The target is a helix-turn-helix transcriptional regulator from Limosilactobacillus fermentum.

Target sequence: MKTKMTLSAARVNSGYTIKEASSLIGVHWQTLSSWERDSSRLTVKEADALSKLYHVNMDELFFGPKNEFIRKIREQPA

Starting nanobody sequence: QLQLVESGGGLVQAGGSLRLSCTASGSIFAQGWFRQGPGKEREFVASINLLLDSTYYVDSVKGRFTISRDNAKNTLYLQMNSLKSEDTAVYYCAAVADSSKSPHIHWGKGTRVTVSS

Co-folded model of the target and the binder:
Amino acid sequence: MKTKMTLSAARVNSGYTIKEASSLIGVHWQTLSSWERDSSRLTVKEADALSKLYHVNMDELFFGPKNEFIRKIREQPA
Amino acid sequence: QLQLVESGGGLVQAGGSLRLSCTASGSIFAQGWFRQGPGKEREFVASINLLLDSTYYVDSVKGRFTISRDNAKNTLYLQMNSLKSEDTAVYYCAAVADSSKSPHIHWGKGTRVTVSS
């Protein structure tokens, strides 16, 4: 199973600043920033919109607190 | 390739109105207007996300500008009312294609809006 990608990693990989991405989604940049810190409460529509914007399938994205993702990666064997 | 064609710019007196149009040549899921004033960086003005049915405006234009779409014509509009000299800029249509192969913003050539006193 491949490691999933956080929302912030997907945005940066797509070449978007937080302000560009938030503008195109139609939310304040602080709202998108909060989703990047913890995406566990995104609606399906919001997740789909970000998936389309970032050109990443939803099954490749991690949804949840970012600090939990980082902790899980650091615990995985090489 | 997504193409964007803007029109509707021009010279208008302060307090006046203009309507900008932008026709897209392909499927889009998000579209908006940005502007660049003389000697300034390009700044966000307004956007529509078609998937979320959301609109968003920069504070300086709220209540004066209205973004809308005609989906049948694949055309974005910006109705600009109560124009001020500060609104003088080149206005760019921007869009994100509804295609998994094009994750970046596509830009039109721009249309100039000049607001005189």
């Amino acid at each position: 199973m491949k490691t999933k990608m956080t929302l912030s990693a997907a945005r940066v990989n797509s070449g978007y600043t937080i302000k560009e991405a938030s503008s195109l989604i139609g939310v304040h940049w602080q709202t998108l920033s909060s989703w990047e810190r913890d995406s566990s409460r995104l609606t399906v529509k919001e997740a789909d919109a970000l998936s389309k914007l970032y050109h990443v399938n939803m099954d490749e994205l991690f949804f949840g607190p970012k600090n939990e993702f980082i902790r899980k990666i650091r615990e995985q064997p090489a | 390739q997504l193409q964007l064609v803007e029109s509707g710019g021009g010279l208008v007196q302060a307090g006046g109105s203009l309507r900008l149009s932008c026709t897209a040549s392909g499927s889009i899921f998000a579209q908006g207007w940005f502007r660049q004033g003389p000697g300034k960086e390009r700044e966000f003005v307004a956007s529509i996300n078609l998937l979320l049915d959301s609109t968003y405006y920069v504070d300086s234009v709220k209540g004066r500008f209205t973004i809308s779409r005609d989906n049948a014509k694949n055309t974005l509009y910006l109705q600009m009312n109560s124009l001020k000299s500060e609104d003088t800029a080149v206005y760019y249509c921007a869009a994100v294609a509804d295609s998994s192969k094009s994750p970046h913003i596509h830009w039109g050539k721009g249309t100039r809006v000049t607001v005189s006193s």

Every structure here, and every gain, loss or lack of change in binding, is computed rather than measured.

## Round 1: positions 100 and 105

In the starting template, numbered sequentially, binder S100 hydrogen-bonds through its backbone to target H55, and I105 rests against target Y16, E20 and L24. Should we expect S to G at position 100 and I to V at position 105 to leave binding intact, or change it?

Result: Predicted binding stays intact, and the template stands. G100 only grazes target H55, and the shorter V105 keeps just Y16, so the lost contacts seem dispensable here.

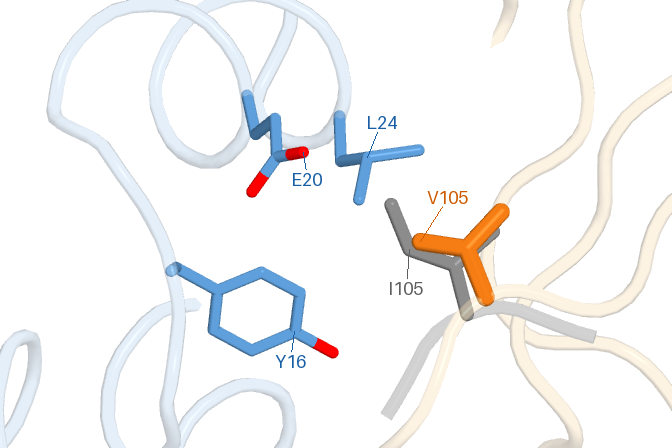
I to V at position 105, with the old side chain gray, the new one orange, and target Y16, E20 and L24 blue. Only one of the repeated predictions is pictured each time, with dashes for its possible hydrogen bonds; the text follows the consensus of the predictions, so the two can differ.

## Round 2: positions 47 and 56

Binder S47 hydrogen-bonds to the backbone of target S23, while Y56 lies along target loop residues G26, V27 and H28. How do S to A at position 47 and Y to R at position 56 change binding?

Result: They leave predicted binding about as is, and neither is kept. Alanine lacks the hydroxyl for the S23 bond. R56 follows the same loop and bonds to the backbone of target V27, which may compensate.

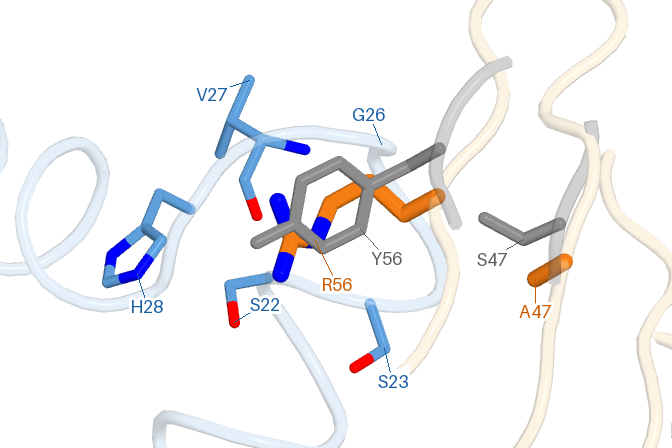
Y to R at position 56 and S to A at position 47, with target S23, G26, V27 and H28.

## Round 3: positions 51 and 54

Binder L51 sits against target helix residues D48, A49 and K52, and S54 hydrogen-bonds to the backbone of target I25. Is the binder improved by L to I at position 51 and S to W at position 54?

Result: It appears so, with a large predicted gain, and this becomes the template. W54 trades the hydrogen bond for packing against target V27, W35 and E46, while I51 keeps A49 and K52. Binder Y56 gains a bond to the backbone of target H28, though binder F29 loses target A49 and binder L52 loses target I25. Burying the broad indole ring plausibly drives the gain, but the two edits are not tested separately.

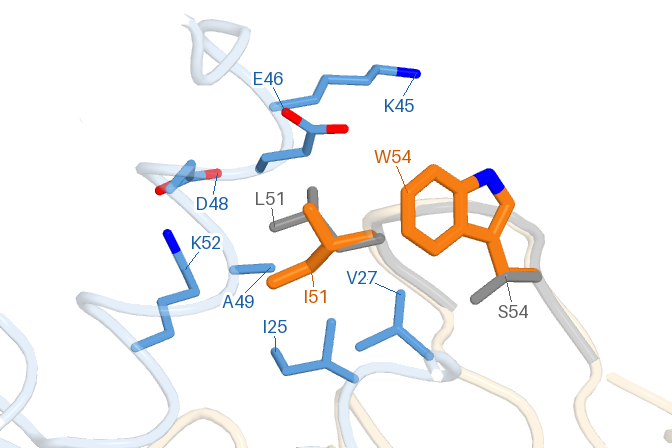
L to I at position 51 and S to W at position 54, with target V27, E46, A49 and K52.

## Round 4: positions 52 and 103

Binder L52 contacts target K45, E46 and A49, and P103 nestles against target S14, Y54 and H55. Should binding hold or shift with L to I at position 52 and P to Y at position 103?

Result: It is predicted to shift much for the worse, so the template stays. No reliable bound arrangement emerges. Branching near the backbone at 52 or losing proline's rigid ring could each disturb the fit.

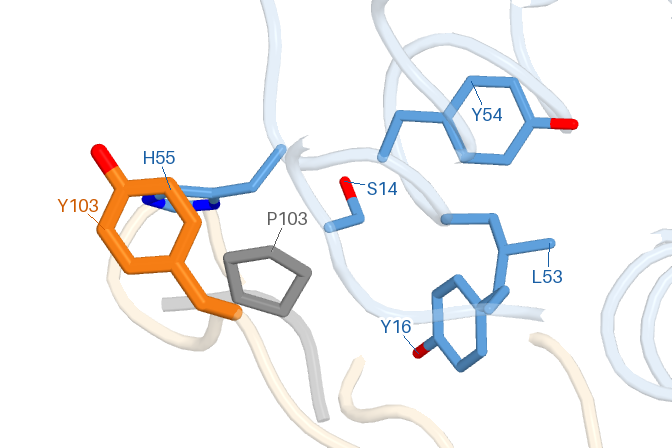
P to Y at position 103, with target S14, Y54 and H55.

## Round 5: positions 49 and 103

Binder N49 hydrogen-bonds to the backbone of target L24 and touches I25, while P103 meets target S14, Y54 and H55. What do N to S at position 49 and P to G at position 103 do to binding?

Result: They sharply erode predicted binding and are dropped. The binder cannot be placed with confidence. Serine may be too short to reach the target backbone, and glycine may loosen the binder's loop.

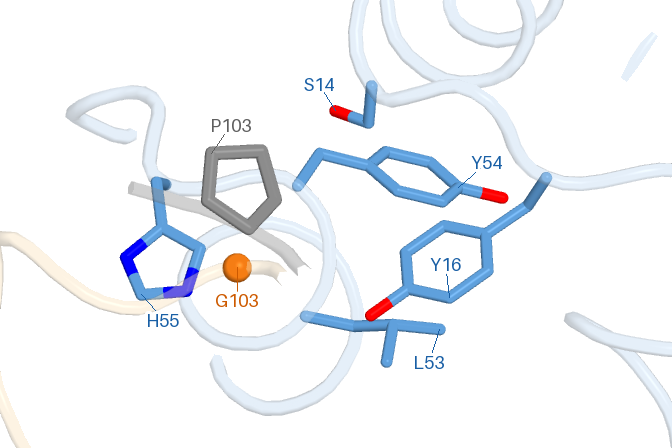
P to G at position 103, with target S14, Y54 and H55.

## Round 6: positions 103 and 104

Binder P103 leans on target S14, Y54 and H55, and H104 just brushes target Y16. Do P to T at position 103 and H to L at position 104 improve the binder?

Result: It appears not; predicted binding worsens greatly, and the template stays. T103 hydrogen-bonds with target S14 and Y16 but loses H55, and L104 finds no lasting partner. The new bonds may not repay the loss of proline's shape.

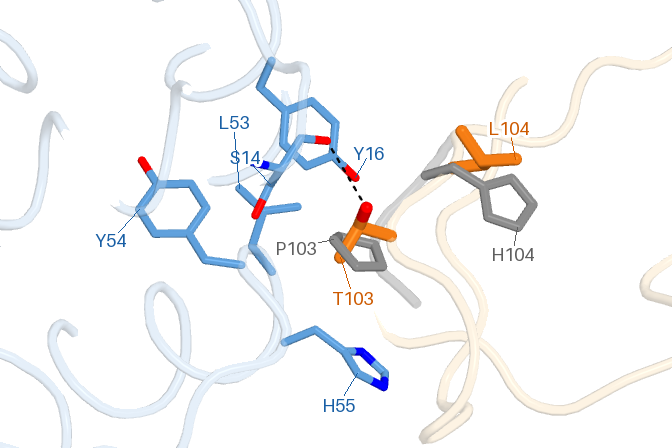
P to T at position 103 and H to L at position 104, with target S14, Y16 and H55.

## Round 7: positions 56 and 100

Binder Y56 lines the target's G26 to H28 loop and bonds to the H28 backbone, while S100 skims target H55. Will Y to R at position 56 and S to R at position 100 leave binding intact, or change it?

Result: They change it for the worse in the prediction and are set aside. R56 bonds to the backbone of target V27 instead, R100 bonds to target N57, and binder S99 and S102 gain backbone bonds to target H55. These contacts do not explain the decline, and R56 is tolerated in round 2, on a different template.

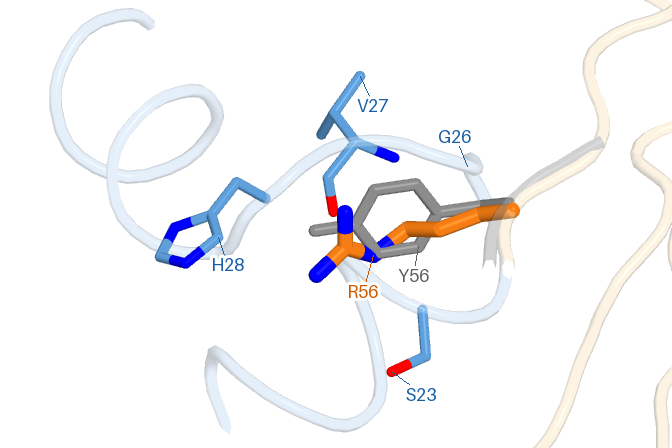
Y to R at position 56, with target G26, V27 and H28.

## Round 8: positions 54 and 100

Binder W54 covers target V27, W35 and E46, and S100 lightly touches target H55. How does binding respond to W to T at position 54 and S to P at position 100?

Result: Predicted binding erodes, so the template stays. T54 bonds to the backbone of target I25, as serine did, and touches G26, but tryptophan's packing is gone, along with binder Y56's bond to target H28. P100 makes no steady contact. This supports a large ring at 54, although the proline may share the blame.

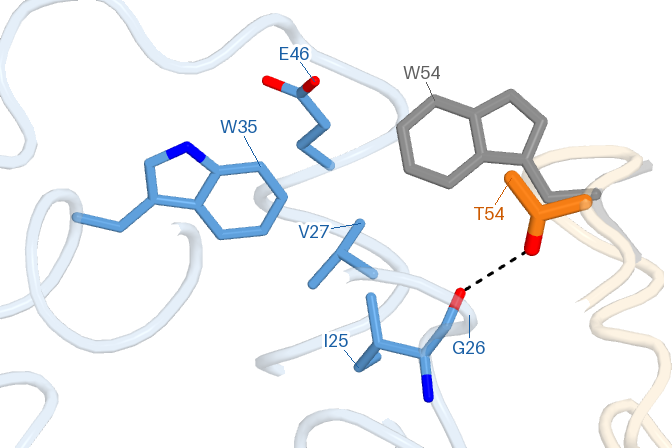
W to T at position 54, with target I25, V27, W35 and E46.

## Round 9: positions 29 and 47

Binder F29 presses on target K52 and L53, and S47 bonds to the backbone of target S23. Is the binder better with F to L at position 29 and S to R at position 47?

Result: It appears not; predicted binding is far worse, and neither edit is kept. The modelled complex is too uncertain to read. One possibility is that arginine cannot fit where a small serine approaches the target backbone.

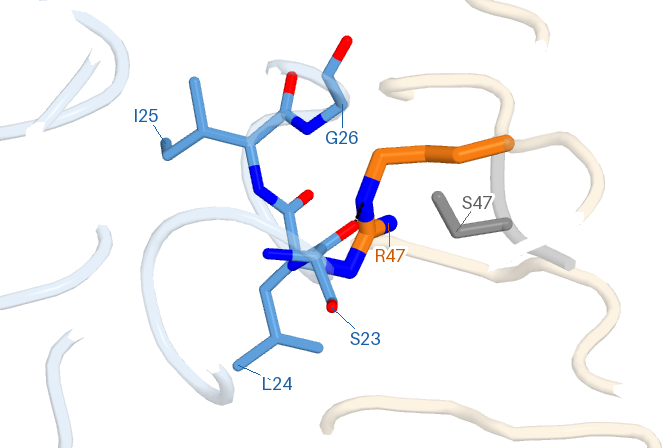
S to R at position 47, with target S23, L24, I25 and G26.

## Round 10: positions 29 and 105

Binder F29 meets target K52 and L53, while I105 lies against target Y16 and L24. Should we expect F to W at position 29 and I to W at position 105 to preserve binding, or alter it?

Result: They alter predicted binding much for the worse, and the template stays. No dependable pose is found. Tryptophan may be too bulky at one or both sites.

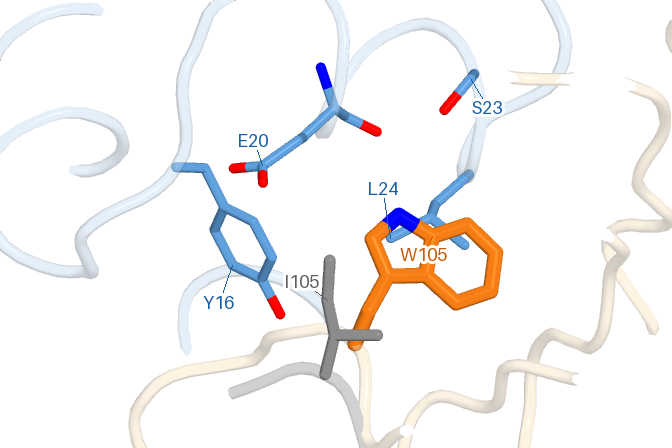
I to W at position 105, laid onto the template's pose, with target Y16, E20 and L24.

## Round 11: positions 51 and 96

Binder I51 touches target A49 and K52, and V96 sits against target L24 and L53. How do I to Q at position 51 and V to I at position 96 affect binding?

Result: They severely weaken predicted binding and are dropped. The binder's placement is uncertain. Glutamine may put a polar amide against a nonpolar patch, or isoleucine may crowd the target's leucines.

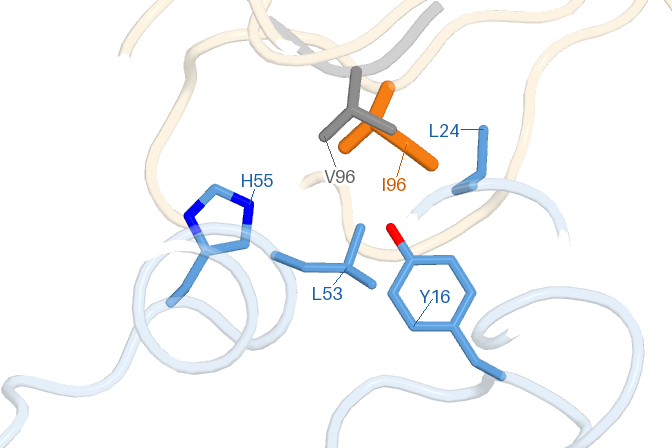
V to I at position 96, with target L24 and L53.

## Round 12: positions 56 and 102

Binder Y56 runs along target G26, V27 and H28, while S102 grazes target H55. Is the binder improved by Y to D at position 56 and S to D at position 102?

Result: It appears not; computed binding falls steeply, and the template stays. There is no trustworthy pose to inspect. Aspartate is probably too short to cover the loop as tyrosine and arginine do, and its charge is costly to bury.

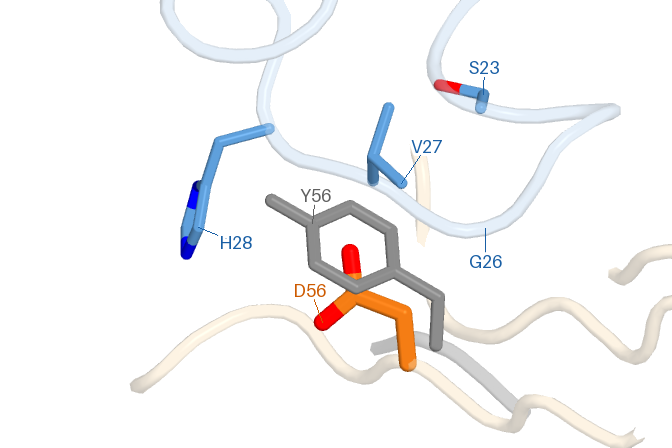
Y to D at position 56, with target G26, V27 and H28.

## Round 13: positions 101 and 102

Binder K101 hydrogen-bonds through its backbone to target H55, which binder S102 only brushes. Should binding hold or change with K to R at position 101 and S to T at position 102?

Result: It is predicted to change for the better, and both edits join the template. The contacts are unchanged, so they do not explain the gain. Threonine's branched side chain might steady the loop.

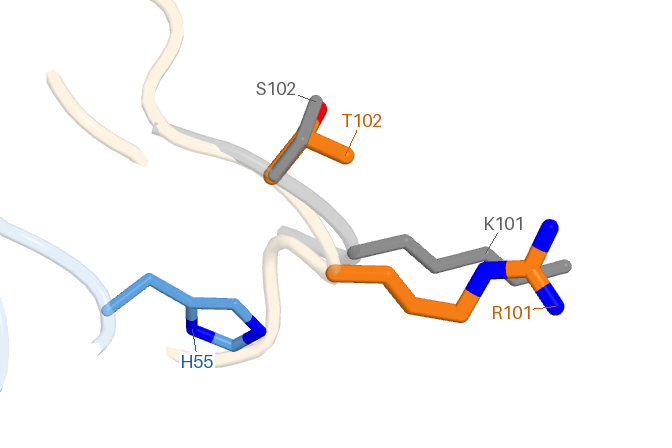
K to R at position 101 and S to T at position 102, with target H55.

## Round 14: positions 100 and 102

Binder S100 and T102 both make glancing contact with target H55. What happens to binding with S to H at position 100 and T to N at position 102?

Result: Predicted binding erodes, and the template stays. Neither new residue holds a steady contact, binder R101 loses its bond to target H55, and binder P103 leaves target Y16. The larger side chains may shift the whole loop.

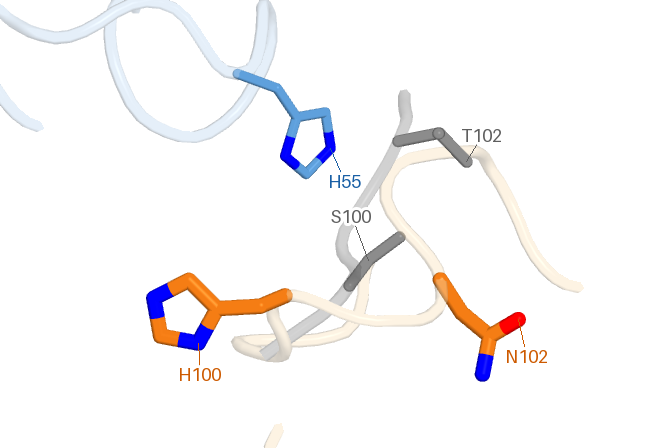
S to H at position 100 and T to N at position 102, with target H55.

## Round 15: positions 52 and 103

Binder L52 rests on target K45, E46 and A49, and P103 on target S14, Y16 and H55. Do L to I at position 52 and P to F at position 103 make a better binder?

Result: It appears not; predicted binding drops sharply, and neither is kept. As in round 4, isoleucine at 52 with an aromatic ring at 103 yields no convincing pose, and either could be responsible.

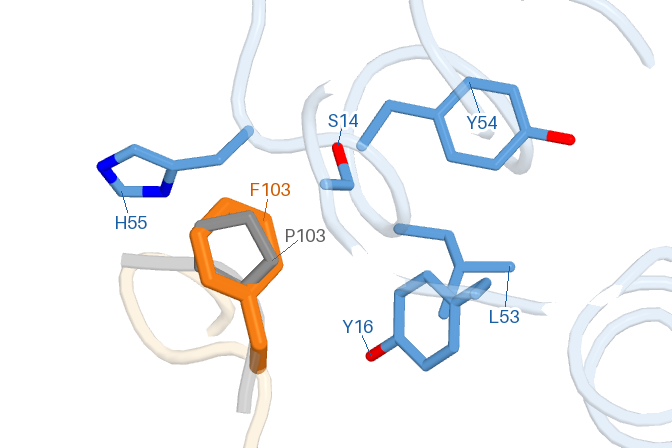
P to F at position 103, with target S14, Y16 and H55.

## Round 16: positions 103 and 105

Binder P103 contacts target S14, Y16 and H55, and I105 contacts target Y16 and L24. Will P to Y at position 103 and I to L at position 105 leave binding intact, or change it?

Result: Modelled binding changes for the worse, so the template stays. Y103 keeps only target S14, L105 keeps only target L24, and binder R101 loses its bond to target H55. The decline is milder than in round 4, hinting that the edit at 52 does harm there, though the templates differ.

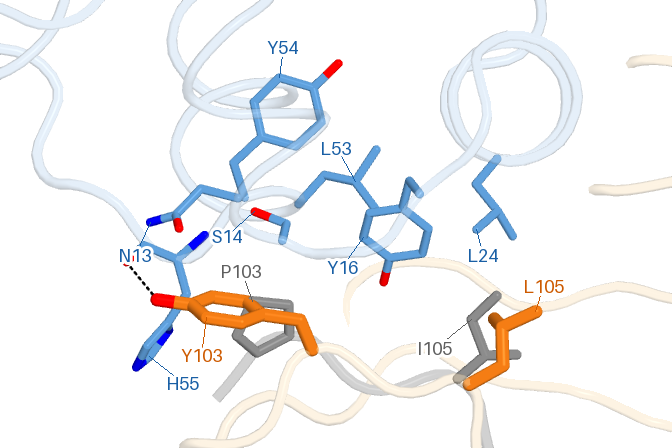
P to Y at position 103 and I to L at position 105, with target S14, Y16, L24 and H55.

## Round 17: positions 29 and 47

Binder F29 lies against target K52 and L53, and S47 bonds to the backbone of target S23. How do F to M at position 29 and S to N at position 47 change binding?

Result: They greatly erode predicted binding and are dropped. M29 keeps both partners, N47 bonds to the backbones of target S23 and L24, and binder Y56 stops packing against target H28. These small shifts do not explain so large a loss, though space at 47 may be tight.

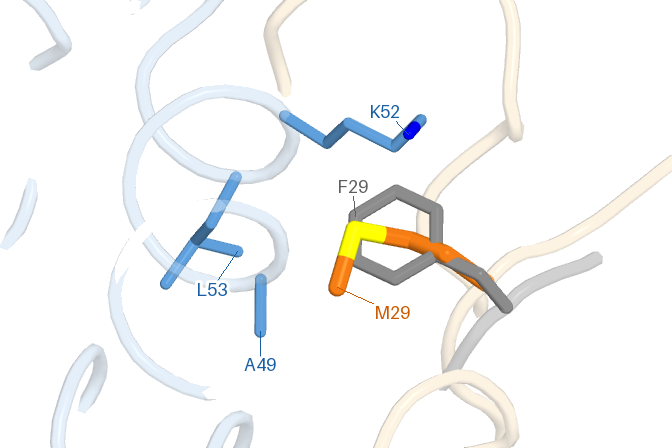
F to M at position 29, with target A49, K52 and L53.

## Round 18: positions 29 and 104

Binder F29 touches target K52 and L53, while H104 skims target Y16. Is the binder improved by F to V at position 29 and H to G at position 104?

Result: It appears so; predicted binding improves, and both edits join the template. V29 keeps only target K52, and G104 grazes target Y16 and H55. The backbones of binder A97 and S99 now bond to target H55 in place of R101. Binder I51 gains target D48, while binder Y56 and V96 lose packing with target H28 and L24, respectively. Glycine may let the loop settle around H55, but its share cannot be separated from valine's.

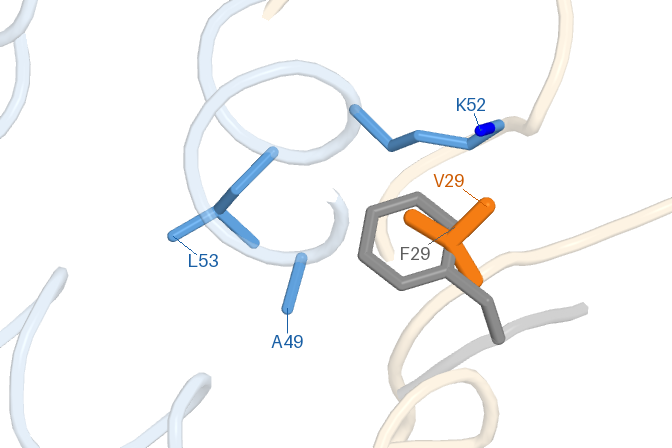
F to V at position 29, with target A49, K52 and L53.

## Round 19: positions 100 and 105

Binder S100 now rests on target H55, and I105 on target Y16, E20 and L24. Should we expect S to R at position 100 and I to F at position 105 to preserve binding, or change it?

Result: They change predicted binding for the worse, and the template stays. R100 touches target H55 and V56 and forms a salt bridge with E60, while F105 keeps isoleucine's partners. The contacts leave the loss unexplained, though immobilizing a long arginine may cost more than it returns.

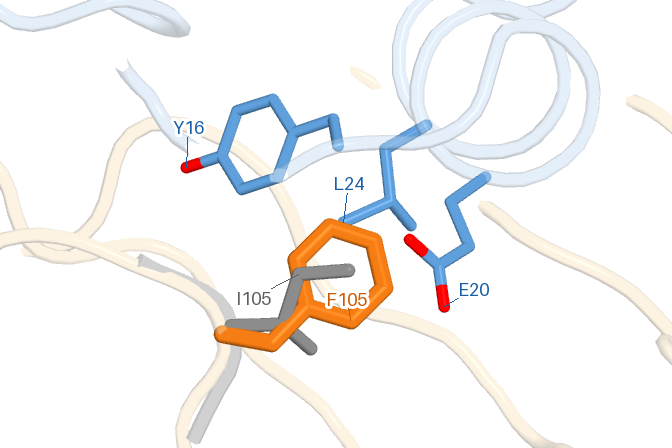
I to F at position 105, with target Y16, E20 and L24.

## What the target wants

The best design is the template from round 18, predicted to bind far better than the start. It carries V29, I51, W54, R101, T102 and G104.

Final sequence: QLQLVESGGGLVQAGGSLRLSCTASGSIVAQGWFRQGPGKEREFVASINLILDWTYYVDSVKGRFTISRDNAKNTLYLQMNSLKSEDTAVYYCAAVADSSRTPGIHWGKGTRVTVSS

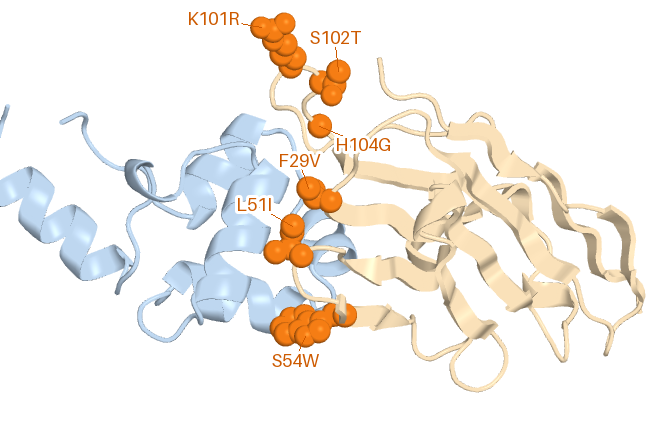
The final complex, with the target pale blue, the binder pale orange and side chains that differ from the start as orange spheres.

The predictions favor a large aromatic at binder position 54, against target V27 and E46, with tyrosine at 56 along the target's G26 to H28 loop. They favor aliphatic side chains on the helices: binder V29, I51, L52 and V96 along target K45 to L53, and binder I105 against target E20, L24 and nearby Y16. Small polar residues, binder S47 and N49, bond to the backbone of target S23 and L24, flanked by binder A30 and F44.

Around target H55, the predictions favor a binder loop that offers backbone hydrogen bonds, with small residues at 100 and 104 and proline at 103. That proline has no steady contact in the final complex, yet every variant replacing it fares worse, suggesting a role in loop shape.

Because the edits come in pairs, individual warnings are tentative. The predictions argue against larger residues at binder positions 47 and 100, aromatics at 103 and 105, a polar side chain at 51 and aspartate at 56. They also caution against choosing a variant just because it adds hydrogen bonds or a salt bridge.